Designing an antibody against a cold shock protein

A lone tryptophan lies among phenylalanines and charged side chains on the strands of the target, a cold shock protein from Bacillota. The binder is an antibody Fv directed at this surface.

Target sequence: MTQGTVKWFNADKGFGFIEIEGGDDVFVHFSAIQGEGFKSLEEGQKVTFDIEQGQRGAQAANVHKA

Starting design: VH: QVQLVQSGAEVKKPGASVKVSCKASGYTFIYHVHNWMRQAPGQGLEWMGWIISIIDEIKYADKFQGRVTFTLDTSISTAYMELSRLRSDDTAVYYCAREANSDTDELDYWGQGTLVTVSS VL: DVVMTQSPLSLPVTLGQPASISCRSSQSLLNSNGYNRLHWYLQKPGQSPQLLIYKGSERFSGVPDRFSGSGSGTDFTLKISRVEAEDVGVYYCMQANADGATFGQGTKLEIK

Predicted complex (target, then binder):
Amino acid sequence: MTQGTVKWFNADKGFGFIEIEGGDDVFVHFSAIQGEGFKSLEEGQKVTFDIEQGQRGAQAANVHKA
Amino acid sequence: QVQLVQSGAEVKKPGASVKVSCKASGYTFIYHVHNWMRQAPGQGLEWMGWIISIIDEIKYADKFQGRVTFTLDTSISTAYMELSRLRSDDTAVYYCAREANSDTDELDYWGQGTLVTVSS
Amino acid sequence: DVVMTQSPLSLPVTLGQPASISCRSSQSLLNSNGYNRLHWYLQKPGQSPQLLIYKGSERFSGVPDRFSGSGSGTDFTLKISRVEAEDVGVYYCMQANADGATFGQGTKLEIK
Repeated sequence: MTQGTVKWFNADKGFGFIEIEGGDDVFVHFSAIQGEGFKSLEEGQKVTFDIEQGQRGAQAANVHKA
Repeated sequence: QVQLVQSGAEVKKPGASVKVSCKASGYTFIYHVHNWMRQAPGQGLEWMGWIISIIDEIKYADKFQGRVTFTLDTSISTAYMELSRLRSDDTAVYYCAREANSDTDELDYWGQGTLVTVSS
Repeated sequence: DVVMTQSPLSLPVTLGQPASISCRSSQSLLNSNGYNRLHWYLQKPGQSPQLLIYKGSERFSGVPDRFSGSGSGTDFTLKISRVEAEDVGVYYCMQANADGATFGQGTKLEIK
């Protein structure tokens, strides 16, 4: 389980990137966002997540807003 | 040195298809959305669609729905646009461009353009 | 459908004089983060378009500070404080949203 901060999120296209300490930014798709309500993230949002290998590279999974 | 290099000019007859390539370098290809535009001689820019490279999600402009296909070869960082059932008013310069990594969708780098001429 | 309207469509300018180009959108271009999804491009003769201003007012890397963008929501302006010969070309505004992108008709800037 990894902690990070949302670097940016494009709500219209449903994806963005999460910044982590000491590592490369991690791609996040809206479908990985867990919990109730609207599946979107905001710049600066603290999150916890897992890193998985997607079809075309690493991406965030099980993303929870902190 | 972000660069998008497109395939060369094409001459086609009405009814044929054309496939334009757009090879990317200097950035992580799959992390960017790639857009296609065209510009008929003496005319303005017209958006054709985009592809979200990392998840292969596509949006086509309504005008081109059913005639245009976007594909990728991520192993060589290349996007493709194929336009079928060509007609004379498809004569244009076709451009690829990438989106910046942002929530405002600006097209920060463009290919050099590919002239497609459709004539009998 | 978002309609983008540029004015003027033709802009003859004397070297060293200011120039101003207007772009209007039929819908607000603010996104949920408060950024404008309005961008300006210059297409010099024989070249592909190049990004000039993004988010309505931010200069792209390498763009001279004589170019500035202003406005928000539906009304936007590109200004050139002193036109130089290298500024000749067609200027386009562009909006982008989930449904796609729309360009203005273009403004052809010429030296007279």

All structures and outcomes here come from computer predictions of the interface, not from measurements. Numbering runs sequentially along each chain rather than by an antibody scheme. Each candidate is made from, and compared with, the best design so far, called the parent.

1. Q: Heavy-chain Y31, in CDR-H1, rests on target F17, and light-chain S32, in CDR-L1, grazes target A11. What follows from Y to A at position 31 with S to V at position 32? A: Predicted binding is about unchanged. Both replacements keep those contacts, so reaching F17 apparently needs no ring. Elsewhere, heavy-chain D103 leaves target N10.

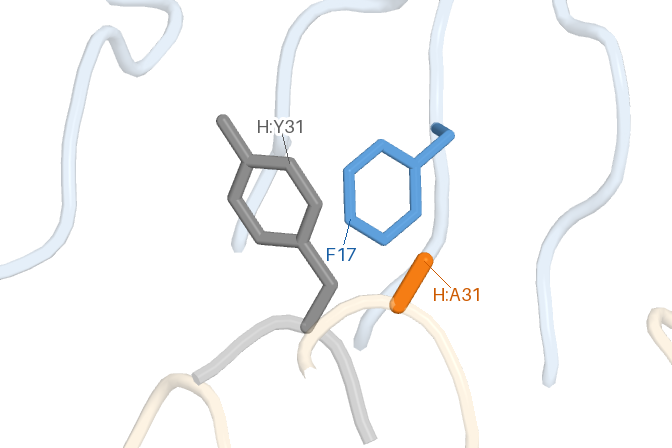
Heavy-chain Y to A at position 31 beside target F17, with the old side chain gray, the new orange and target residues blue. Dashes in these pictures mark polar contacts in a single prediction; the text goes by what most predictions agree on, which may be fewer bonds.

2. Q: In CDR-H3, heavy-chain N101 lies against target W8, and heavy-chain D103 against target N10. What about N to M at position 101 with D to H at position 103? A: The candidate ranks level with the parent. Methionine reaches target W8 and F17, while histidine only brushes target F9, N10 and E43. The mutations may be neutral or may offset each other.

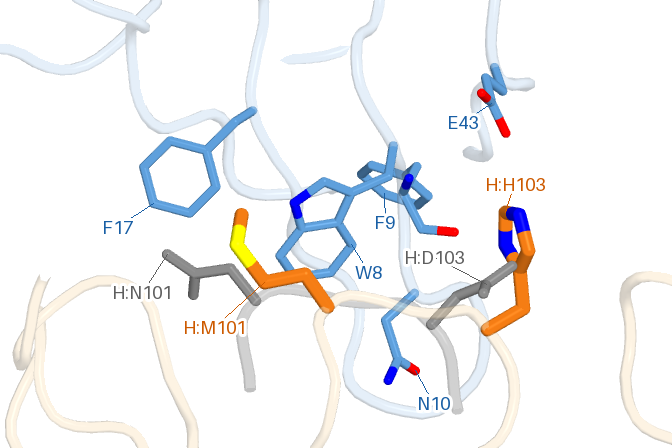
Heavy-chain N to M at position 101 and D to H at position 103, with target W8, F9, N10, F17 and E43.

3. Q: Heavy-chain Y31 meets target F17, and heavy-chain W50, in CDR-H2, meets target K13. How does Y to W at position 31 fare alongside W to Y at position 50? A: The ranking hardly moves. Each new ring keeps the same partner, suggesting that these aromatics do similar work.

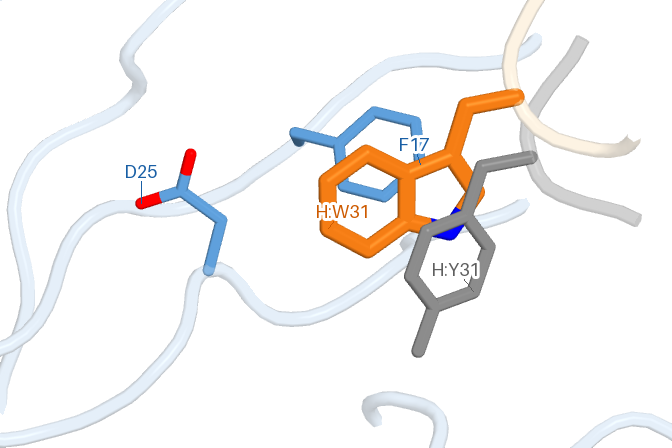
Heavy-chain Y to W at position 31, with target F17 and D25.

4. Q: Light-chain A98, in CDR-L3, sits against target D12. What does A to G at position 98 do? A: Predicted binding holds steady. Glycine only skims D12, so the methyl group probably contributes little.

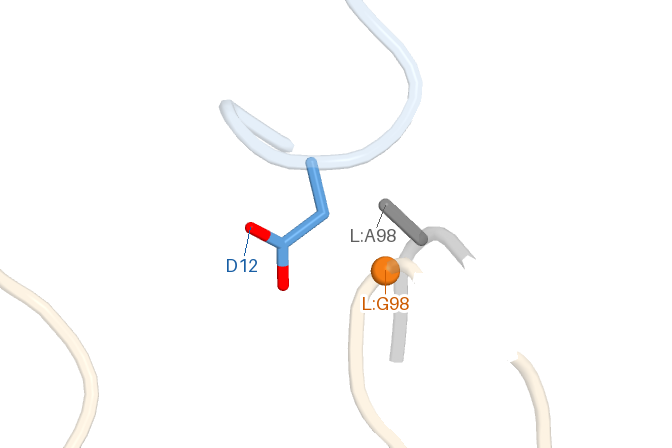
Light-chain A to G at position 98, with target D12.

5. Q: Light-chain R37, in CDR-L1, forms a salt bridge with target D12. What comes of R to S at position 37? A: There is no clear predicted gain or loss, although serine makes no lasting target contact. The bridge may barely repay the cost of taking its charges out of water.

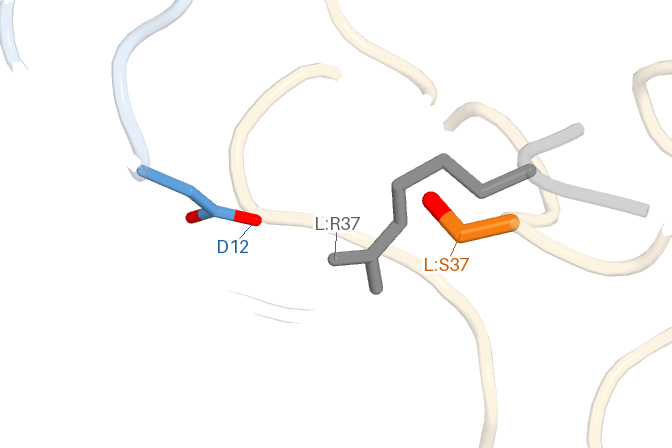
Light-chain R to S at position 37, with target D12.

6. Q: Light-chain S32 lightly touches target A11. How does S to F at position 32 rank? A: About the same as the parent. The ring settles against target A11 and F38, but this added contact seems to count for little.

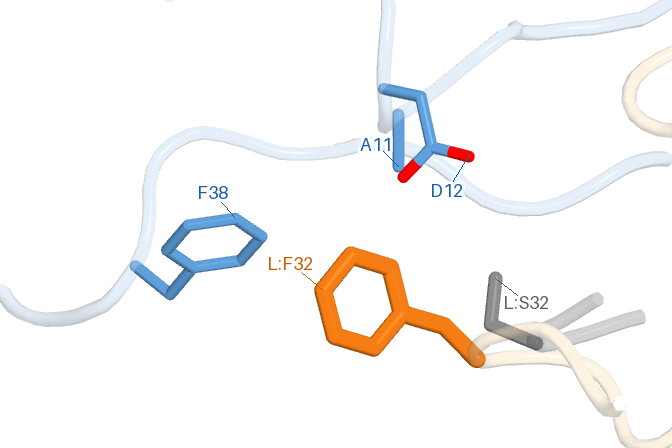
Light-chain S to F at position 32, with target A11, D12 and F38.

7. Q: Heavy-chain Y31 leans on target F17. What happens with Y to V at position 31? A: Predicted binding is essentially unchanged. Valine also reaches F17, so a small nonpolar group appears to serve as well as tyrosine.

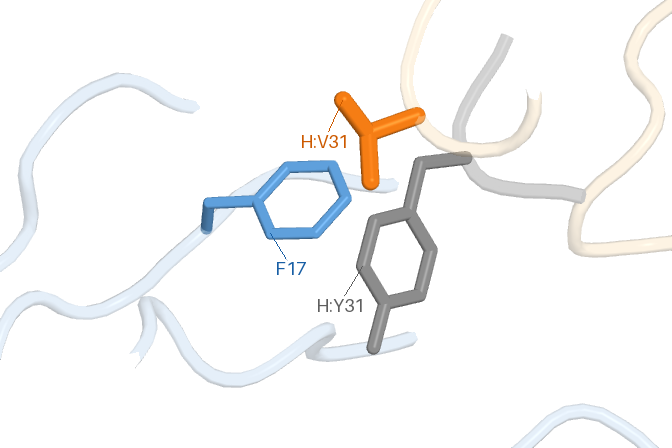
Heavy-chain Y to V at position 31, with target F17.

8. Q: Heavy-chain N101 lies against target W8. What does N to E at position 101 do? A: It brings a predicted gain, and this candidate becomes the parent. Glutamate keeps the W8 contact and forms a salt bridge with target K7, which plausibly outweighs its closeness to the negative target D25.

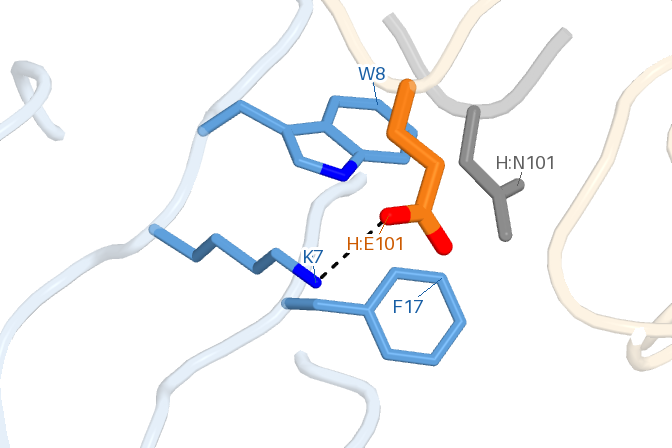
Heavy-chain N to E at position 101, with target K7, W8 and F17.

9. Q: Light-chain N33, in CDR-L1, grazes target E42. What about N to R at position 33? A: The ranking stays about level. Arginine hydrogen-bonds to the backbone of target F9 and L41, and the heavy-chain S102 backbone bonds to target N10. The contacts do not explain why no gain follows.

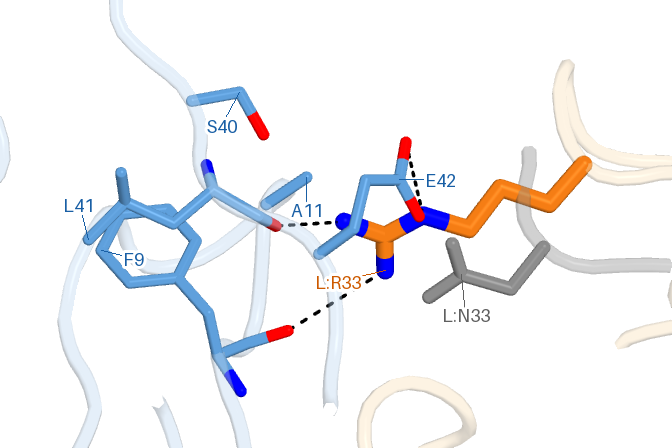
Light-chain N to R at position 33, with target F9, A11, S40, L41 and E42.

10. Q: Heavy-chain Y31 now touches target F17 and D25 and hydrogen-bonds to the D25 backbone. How does Y to R at position 31 fare? A: This candidate is expected to be a stronger binder and is carried forward. Arginine keeps both neighbours and forms a salt bridge with D25, a likely benefit despite the positive target K7 nearby. Heavy-chain E101 trades its K7 bridge for a hydrogen bond to target W8. Heavy-chain I54 and S102 gain contacts with target F15 and N10 respectively, while heavy-chain I30 and T74 leave target R56.

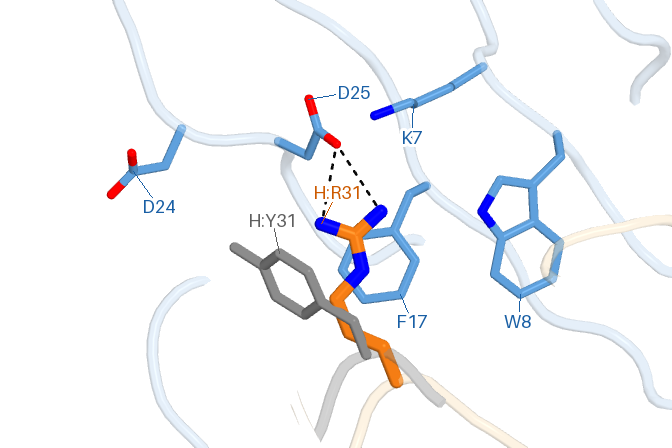
Heavy-chain Y to R at position 31, with target K7, W8, F17, D24 and D25.

11. Q: Heavy-chain I54, in CDR-H2, nestles among target F15, F17 and F27. What follows from I to Q at position 54? A: Predicted binding is much the same. Glutamine retains only F27 of those rings but hydrogen-bonds to the backbone of target R56, a residue that heavy-chain I30 and T74 touch again. These additions may balance the lost packing.

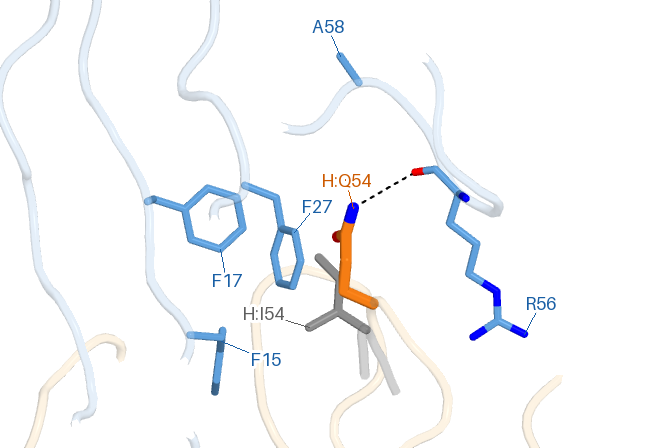
Heavy-chain I to Q at position 54, with target F15, F17, F27, R56 and A58.

12. Q: Heavy-chain R31 pairs with target D25 and touches target F17, while heavy-chain I55, in CDR-H2, covers target F15 and F27. What about R to G at position 31 with I to W at position 55? A: The predicted loss is large. Glycine loses D25 and merely skims F15 and F17, while tryptophan meets target F15 and H29. Among other shifts, heavy-chain E101 swaps its hydrogen bond to target W8 for a bridge to target K7. Losing arginine probably hurts, but the bulky tryptophan may share the blame.

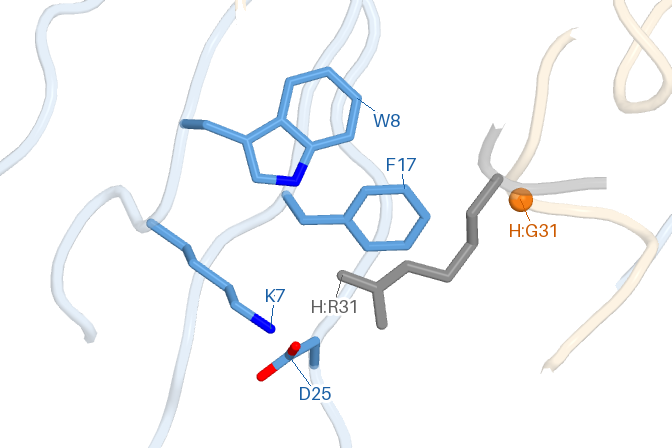
Heavy-chain R to G at position 31, with target K7, W8, F17 and D25.

13. Q: Heavy-chain E101 touches and hydrogen-bonds to target W8. What does E to N at position 101 do in this parent? A: Predicted binding is reduced. Asparagine stays against W8 without the hydrogen bond, and heavy-chain R31 exchanges its salt bridge with target D25 for a bond to that residue's backbone. Glutamate may therefore help to position the arginine.

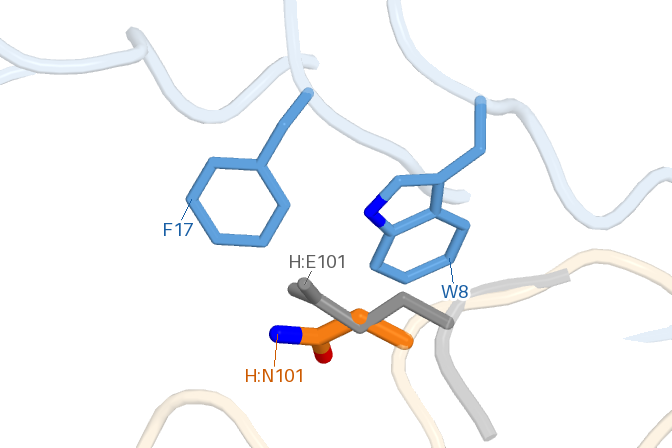
Heavy-chain E to N at position 101, with target W8 and F17.

14. Q: Heavy-chain D105, in CDR-H3, hydrogen-bonds to target N10 and bridges to target K13, close to the negative target D12. Light-chain S32 has no stable contact. What comes of D to N at position 105 with S to R at position 32? A: The candidate ranks better and becomes the parent. Asparagine hydrogen-bonds to N10, D12 and K13, and arginine lies against target F38. Relief of repulsion from D12 is a plausible cause, though neither mutation is tested alone.

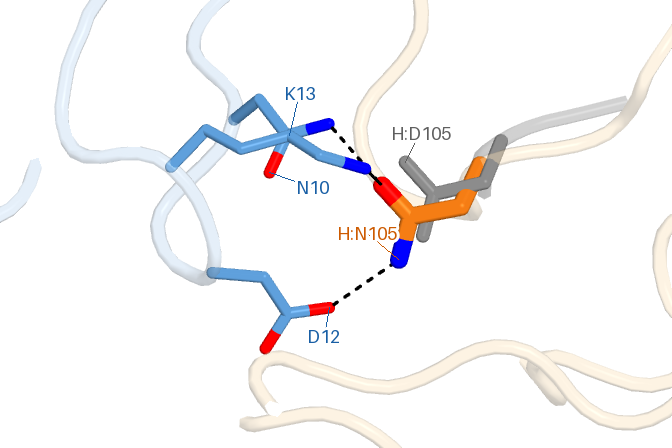
Heavy-chain D to N at position 105, with target N10, D12 and K13.

15. Q: Heavy-chain E101 still rests on target W8 and hydrogen-bonds to it. How does E to R at position 101 fare? A: A far weaker binder is expected. The new arginine contacts target W8 and F17 and bonds to W8 through its backbone, but heavy-chain R31 loses its hold on target D25. Repulsion between the arginines may displace R31.

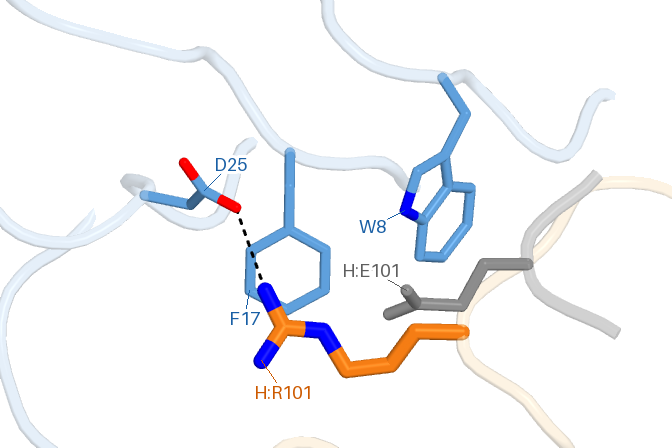
Heavy-chain E to R at position 101, with target W8, F17 and D25.

16. Q: The backbone of heavy-chain S53, in CDR-H2, hydrogen-bonds to target R56, and light-chain N33 sits against target E42. What about S to A at position 53 with N to Y at position 33? A: Predicted binding is about unchanged. Alanine only brushes R56, while tyrosine keeps E42 and hydrogen-bonds to target S40 and the backbone of target L41. The lost and added bonds may cancel.

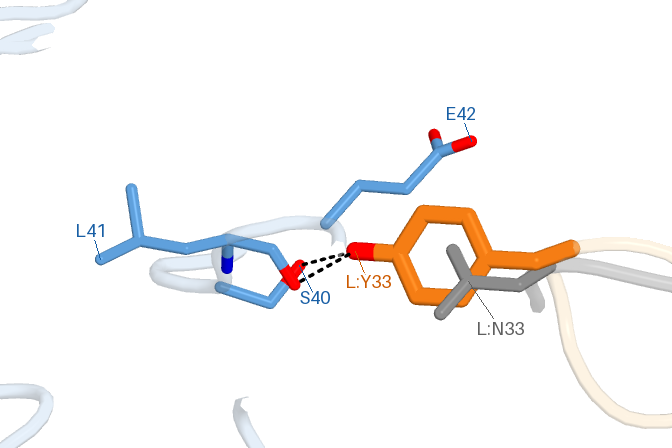
Light-chain N to Y at position 33, with target S40, L41 and E42.

The best design overall is candidate 14, which carries heavy-chain R31, E101 and N105 and light-chain R32. It ranks far better than the start, and its interface is predicted with confidence.

Final design: VH: QVQLVQSGAEVKKPGASVKVSCKASGYTFIRHVHNWMRQAPGQGLEWMGWIISIIDEIKYADKFQGRVTFTLDTSISTAYMELSRLRSDDTAVYYCAREAESDTNELDYWGQGTLVTVSS VL: DVVMTQSPLSLPVTLGQPASISCRSSQSLLNRNGYNRLHWYLQKPGQSPQLLIYKGSERFSGVPDRFSGSGSGTDFTLKISRVEAEDVGVYYCMQANADGATFGQGTKLEIK

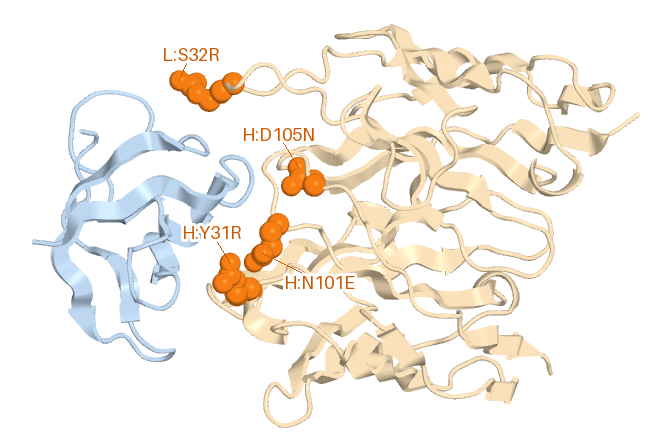
The final complex, with the target pale blue, the binder pale orange and side chains that differ from the start as orange spheres.

The predictions favor a binder that covers the target's aromatic rings while matching the charges around them. The clearest preferences are arginine at heavy-chain position 31, facing target D25 and F17, and glutamate at heavy-chain position 101, against target W8. These residues appear to work together. A neutral amide at heavy-chain position 105, among target N10, D12 and K13, is favored in combination with light-chain R32 on target F38.

In the modelled interface, nonpolar heavy-chain V33, I52, I54 and I55 cover the target's phenylalanines, although position 54 also accepts glutamine. Heavy-chain D56 and E99 pair with target R56 and K13 respectively, but their importance is untested. Mutations confined to the light chain make little predicted difference, even when they add contacts. The predictions argue against asparagine and especially arginine in place of heavy-chain E101, and against combining glycine at heavy-chain position 31 with tryptophan at position 55.